# Mutations in a minibinder against GcvH

The target is the glycine cleavage system protein GcvH from Syntrophomonadaceae.

Target sequence: MYIPEELLYDKNNYWVKVMGEEVLIGLTEYGQSTTGDILYLELVPEDTVLPRGEQFGSIESGKWVGQLTAPVSGVVVERNRDIEASPRQVNAHPYEQGWLVRVKLIDPGELESLMGAADYTRWVEEQIRLDEEDEVAL

Starting binder sequence: MSEAARLIIESNRLIRKYLKKHPEYRRYYRHKQFRQFKQKLKADRNAEFSPLEVRQLRVYHRHILRIIREYILQ

In silico complex, binder last:
Amino acid sequence: MYIPEELLYDKNNYWVKVMGEEVLIGLTEYGQSTTGDILYLELVPEDTVLPRGEQFGSIESGKWVGQLTAPVSGVVVERNRDIEASPRQVNAHPYEQGWLVRVKLIDPGELESLMGAADYTRWVEEQIRLDEEDEVAL
Amino acid sequence: MSEAARLIIESNRLIRKYLKKHPEYRRYYRHKQFRQFKQKLKADRNAEFSPLEVRQLRVYHRHILRIIREYILQ
């Protein structure tokens, strides 16, 4: 499992690359793998104000349909139009061509609540363990 | 019982019956939100699920059936 040391992460499997007052946001290798092959992806337009936790797009795979939720508050400066046309880039190159949005931060202090690579790795390992031990009878 | 509850129960039953004994197929059915939906239903049999969550469960159930058809029953 590849988890770059220089990025920040959240429990919804977004990576965040800090670039001064802006961040680049995408799905981790683990995140895209659990989502499955992406068939459809739509992102909010530039200039959209995103409170943390609010939707910035939608995603559909053969396995799941969902909302993309902002890991930090900001204003969308750029959306990746290439992945809207070719959503499998998110699966193939999640840390490179598969980035989702670039956002100008509203609250840089929110970065302090994100995980570094070591903490995110431990959290992913726990999720894998929970999936292996899932014995729920309903 | 609600459609959401029925989909959760049936999807869980299918995974346990056909897929769980095959560790190599775990990547196809593992999903944090589905695991959370199971826990929610176990805690409250009358739990409510939003229209989006029902749609997620329909997509997921269809996916589980497809995996079984492709890898177990083929």

All structures and binding outcomes described here are computational predictions, not measurements.

## K38H/K42M

After K38H/K42M, the binder is predicted to hold the target far more loosely than the starting design does. Binder K38, in helix 3, forms a salt bridge with target D134 and lies against target L138, while binder K42 only grazes the target. The variant cannot be placed reliably, but removing two positive charges near the target's acidic tail is a plausible cause.

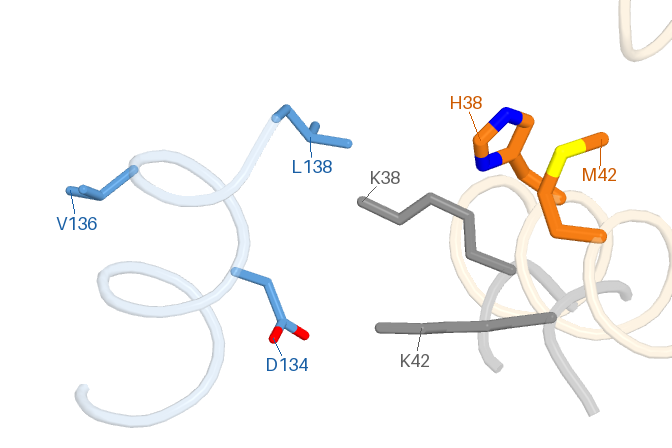
K38H/K42M near target D134, V136 and L138, with old side chains gray, new ones orange and target residues blue. Dashes in these pictures mark polar contacts in a single prediction; a bond that most other predictions lack is treated as absent in the text.

## H31F/Q39Y

The model suggests that H31F/Q39Y lowers affinity. In the binder's loop before helix 3, F31 keeps the histidine's contacts with target K63 and W64, and Y39 gains packing against target V136. However, binder Q33 loses its hydrogen bond to W64 and binder F34 its packing there, so the larger rings may disturb the fit around this tryptophan.

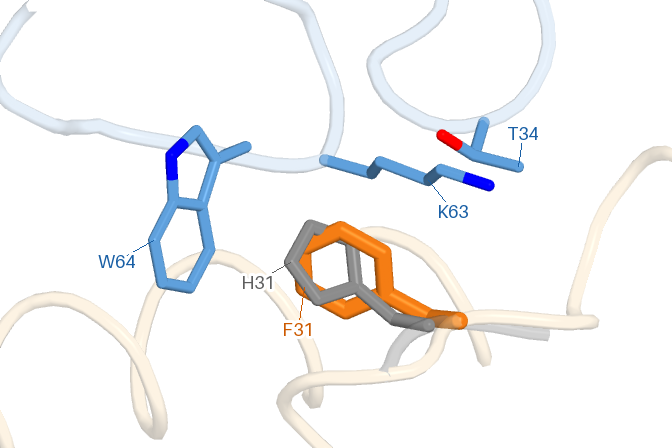
H31F with target T34, K63 and W64.

## H31N/Y60G

Variant H31N/Y60G underperforms the starting design in predicted binding. Binder H31 and Y60, the latter in helix 4, both rest against target K63 and W64. Their smaller replacements barely reach K63 and no longer contact W64, which probably leaves this patch poorly covered.

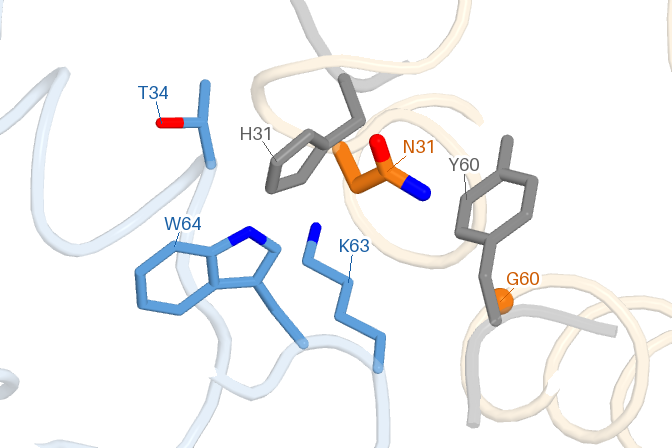
H31N/Y60G with target T34, K63 and W64.

## K32P/L52F

With K32P/L52F, the modelled binder grips the target more tightly, and this variant becomes the current lead. Binder P32 trades the lysine's contacts with target K11 and W123 for packing on target T34, and proline may suit this position at the start of helix 3. In binder helix 4, F52 extends the leucine's contact with target Q67 across V65 and G66, as a flat ring can along a strand. Either mutation could account for the gain.

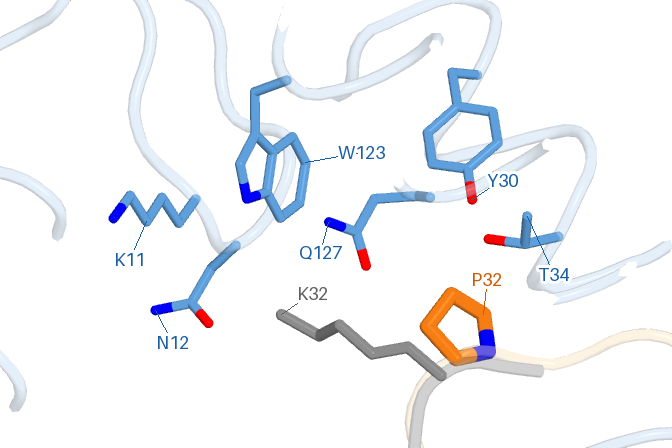
K32P with target K11, N12, Y30, T34, W123 and Q127.

## R16Y/K42Y

Computed affinity falls with R16Y/K42Y. Binder R16, in helix 1, lies against target A137, whereas Y16 only brushes target E135. Binder Y42 adds target L138 to the lysine's contact with V136, but binder N12 loses L138. The new packing apparently does not offset the lost contacts or charge.

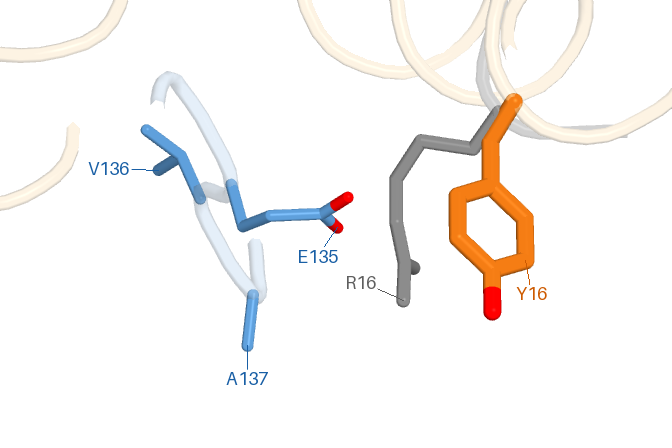
R16Y with target E135, V136 and A137.

## K42I/F52M

Variant K42I/F52M falls short of the current lead in predicted binding. Binder I42 reaches both target V136 and L138, but binder M52 gives up the ring's coverage of target V65 and G66 and scarcely meets Q67. This is consistent with a useful role for F52, although the loss of K42 may also contribute.

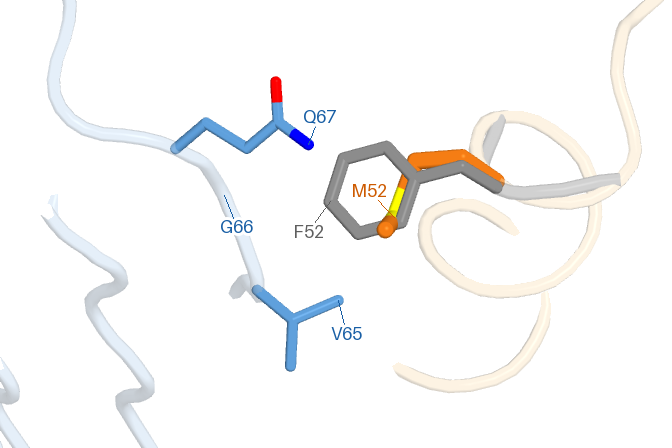
F52M with target V65, G66 and Q67.

## R30Q/Q56K

After R30Q/Q56K, the binder is expected to hold on more loosely than the current lead. Binder loop residue Q30 retains the backbone hydrogen bond to target K63 and adds contact with target T34. Binder K56 keeps its hydrogen bond to the backbone of target V65 but stops packing against that residue, and binder F52 loses target G66. A poorer fit along this strand may explain the decline.

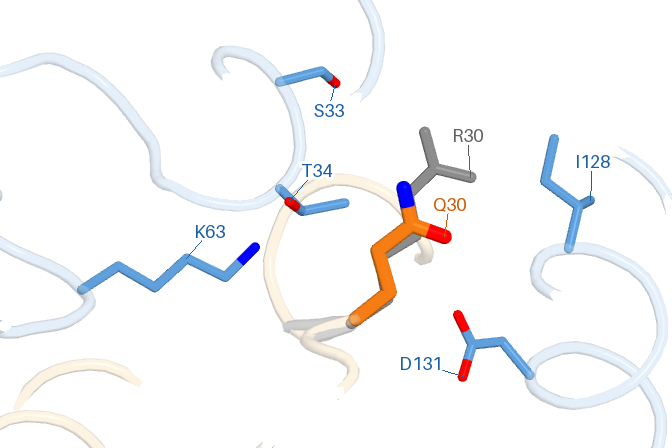
R30Q with target S33, T34, K63, I128 and D131.

## R30M/Y60D

The model suggests that R30M/Y60D leaves affinity far lower, and it finds no dependable bound arrangement. Binder D60 replaces a ring that covers target K63 and W64 with a short carboxylate, which is likely to pack poorly there. Binder M30 also removes a positive charge near target D131, and the two effects cannot be separated.

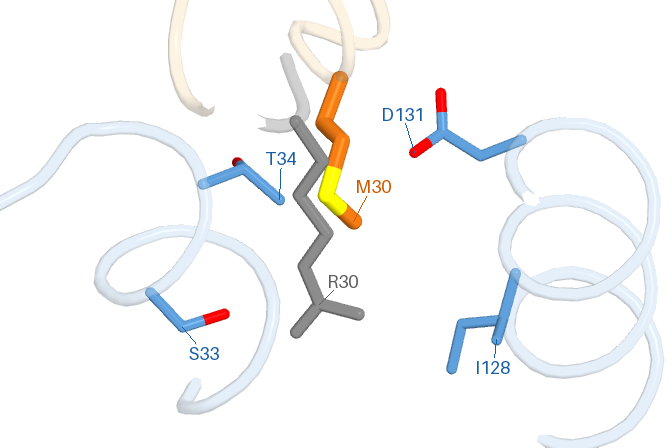
R30M with target S33, T34, I128 and D131.

## K38E/R55E

Variant K38E/R55E trails the current lead in modelled binding. Binder K38 and R55 form salt bridges with target D134 and E60, respectively, and the charge reversals remove both. Binder E38 still touches target L138 but sits near the like charge of target E135, suggesting that this acidic surface prefers basic partners.

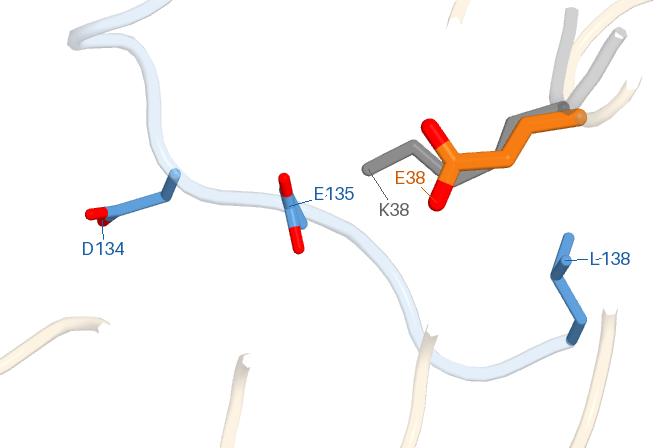
K38E with target D134, E135 and L138.

## R16N/R35K

With R16N/R35K, the predicted hold on the target weakens. Binder N16 loses target A137 and makes no stable contact. In binder helix 3, K35 preserves the salt bridge to target D131 and contact with D134, but not the arginine's hydrogen bond to target Q127 or its packing on L130. Charge alone may not replace arginine's reach and multiple hydrogen-bond donors.

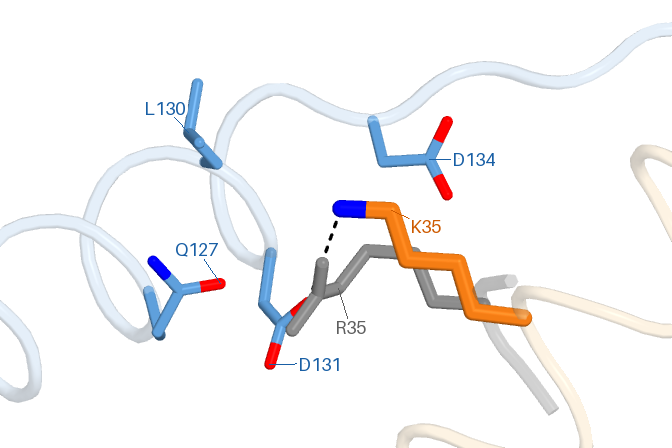
R35K with target Q127, L130, D131 and D134.

## Q33G/F37L

Computed affinity rises with Q33G/F37L, which is carried forward with K32P/L52F as the current lead. In binder helix 3, G33 gives up the glutamine's hydrogen bond to target W64, while L37 still packs against that ring. Binder R26 gains a salt bridge to target E135, and binder K38 a hydrogen bond to the backbone of target D134, although some packing is lost elsewhere. Smaller side chains may let the binder settle more favorably around W64, but neither mutation is tested alone.

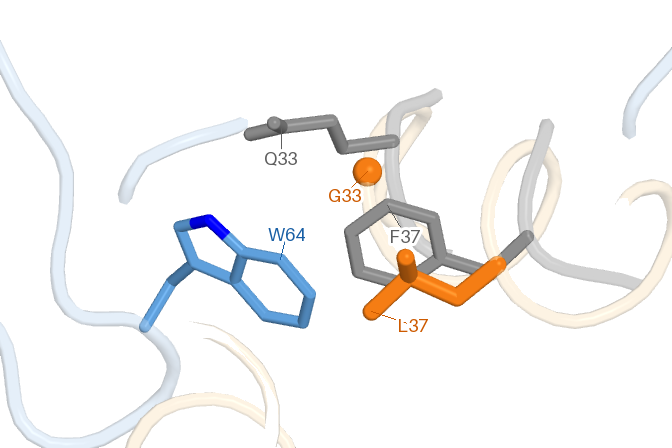
Q33G/F37L with target W64.

## Y29F/E48V

Variant Y29F/E48V underperforms the current lead in predicted binding. Binder Y29 only grazes target K63, and neither F29 nor either residue at binder position 48 makes a lasting contact. Binder N12 and R16 lose hydrogen bonds to the target's tail, but the local contacts do not explain why.

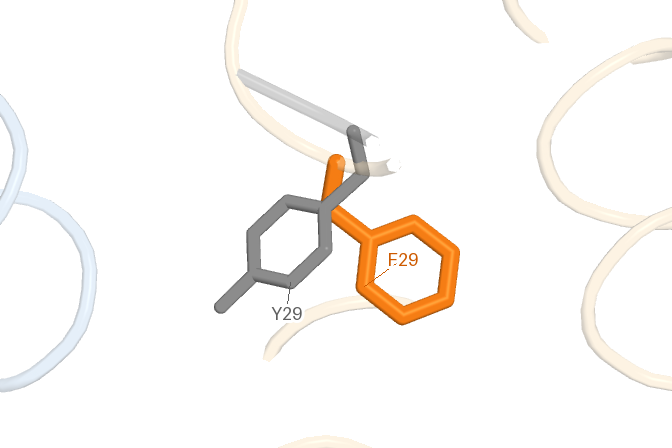
Y29F, with no target residue close enough to be drawn.

## H22N/N46G

After H22N/N46G, the modelled binder holds on about as tightly as the current lead, which is retained. Both positions lie in binder loops and make no persistent target contact before or after mutation, which fits the neutral result.

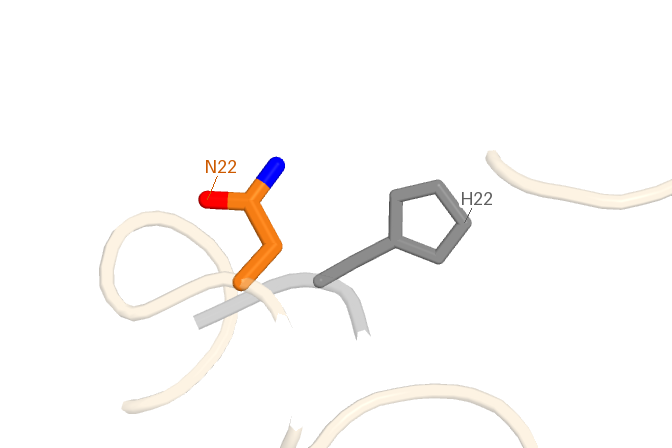
H22N, with no target residue near enough to be shown.

## H31Y/F34M

The model suggests that H31Y/F34M sharply lowers affinity. Binder Y31 still meets target K63 and W64, but binder M34 loses the phenylalanine's contact with W64. Binder R16 and R26 also lose polar contacts with target E135. Loss of the F34 ring is a plausible cause, although H31F also appears in a variant predicted to bind less well, so bulk at position 31 may contribute.

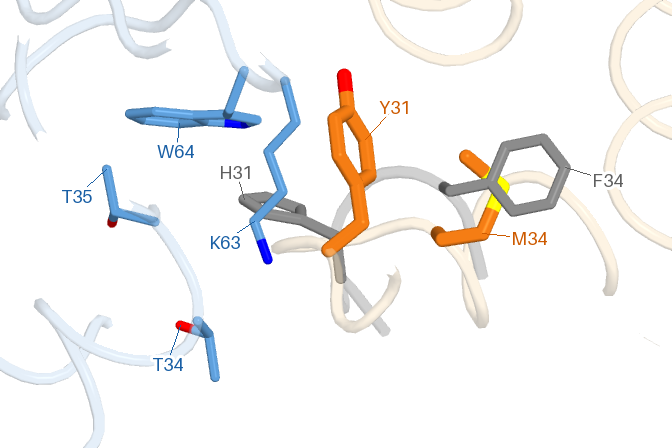
H31Y/F34M with target T34, T35, K63 and W64.

## R16W/K20H

Variant R16W/K20H roughly matches the current lead in predicted binding and is not carried forward. Binder R16 hydrogen-bonds to the backbone of target E135 and lies along V136 and A137, while binder K20 rests on E135. Both replacements touch the tail only lightly. These contacts thus appear dispensable, so the declines seen with R16Y and R16N may owe more to their accompanying mutations.

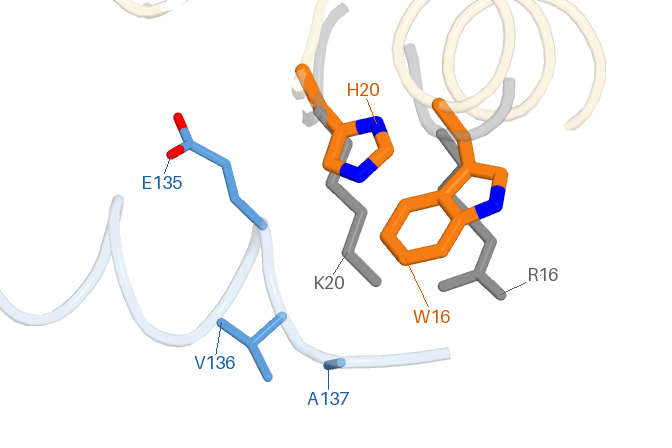
R16W/K20H with target E135, V136 and A137.

## V59F/Y60R

With V59F/Y60R, the binder is expected to hold on far more loosely than the current lead. Binder F59 extends the valine's contacts with target K63, W64 and V65 to target E60 and G62, but binder R60 loses the tyrosine's contacts altogether. As with Y60G and Y60D, removing the ring probably uncovers K63 and W64, and crowding by F59 may add to the cost.

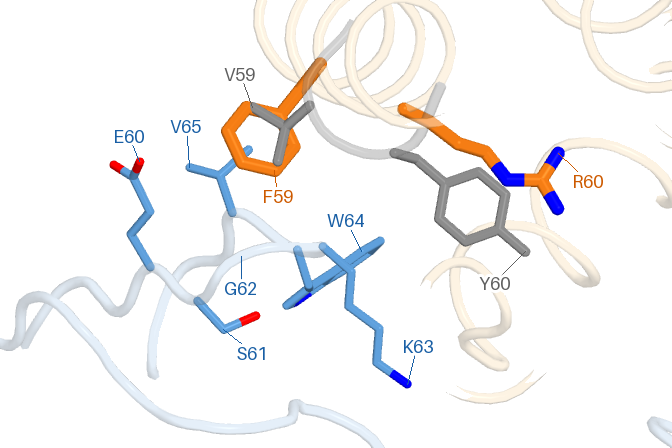
V59F/Y60R with target residues E60 through V65.

## H31Q/V59I

Computed affinity stays about where it was with H31Q/V59I, and the current lead is retained. Binder Q31 keeps target W64 and exchanges packing on target K63 for a hydrogen bond to the backbone of target T34. Binder I59 preserves the valine's contacts, so both mutations appear to be tolerated.

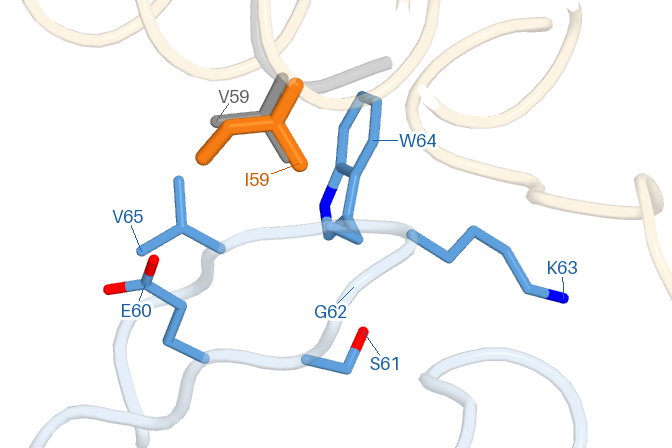
V59I with target residues E60 through V65.

## Final design and target preferences

The best design carries K32P/Q33G/F37L/L52F. It is predicted to bind far better than the starting design, with a confidently modelled interface.

Final binder sequence: MSEAARLIIESNRLIRKYLKKHPEYRRYYRHPGFRQLKQKLKADRNAEFSPFEVRQLRVYHRHILRIIREYILQ

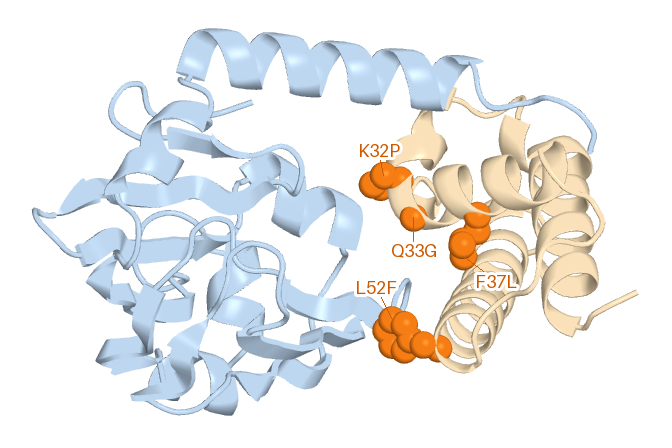
The final complex, with the target pale blue, the binder pale orange and side chains that differ from the start as orange spheres.

The predictions favor close packing around target K63, W64 and V65. On the binder, this means aromatic rings at 34 and 60, valine or isoleucine at 59, histidine or glutamine at 31, and glycine at 33 paired with leucine at 37. Binder Q56 hydrogen-bonds to the adjoining target strand and F52 covers it, while P32 rests on target T34.

The predictions also favor basic side chains facing the target's acidic residues: binder R35 at D131, K38 at D134, R26 at E135 and R55 at E60. Binder I9, N12 and R16 line the target's tail, though position 16 can accept tryptophan alongside K20H.

Changes to avoid are acidic residues at binder positions 38 and 55, loss of the rings at 34, 52 or 60, larger aromatics at 31, and replacement of R30, R35 or K42. Because every variant carries two mutations, these position-specific preferences remain inferences.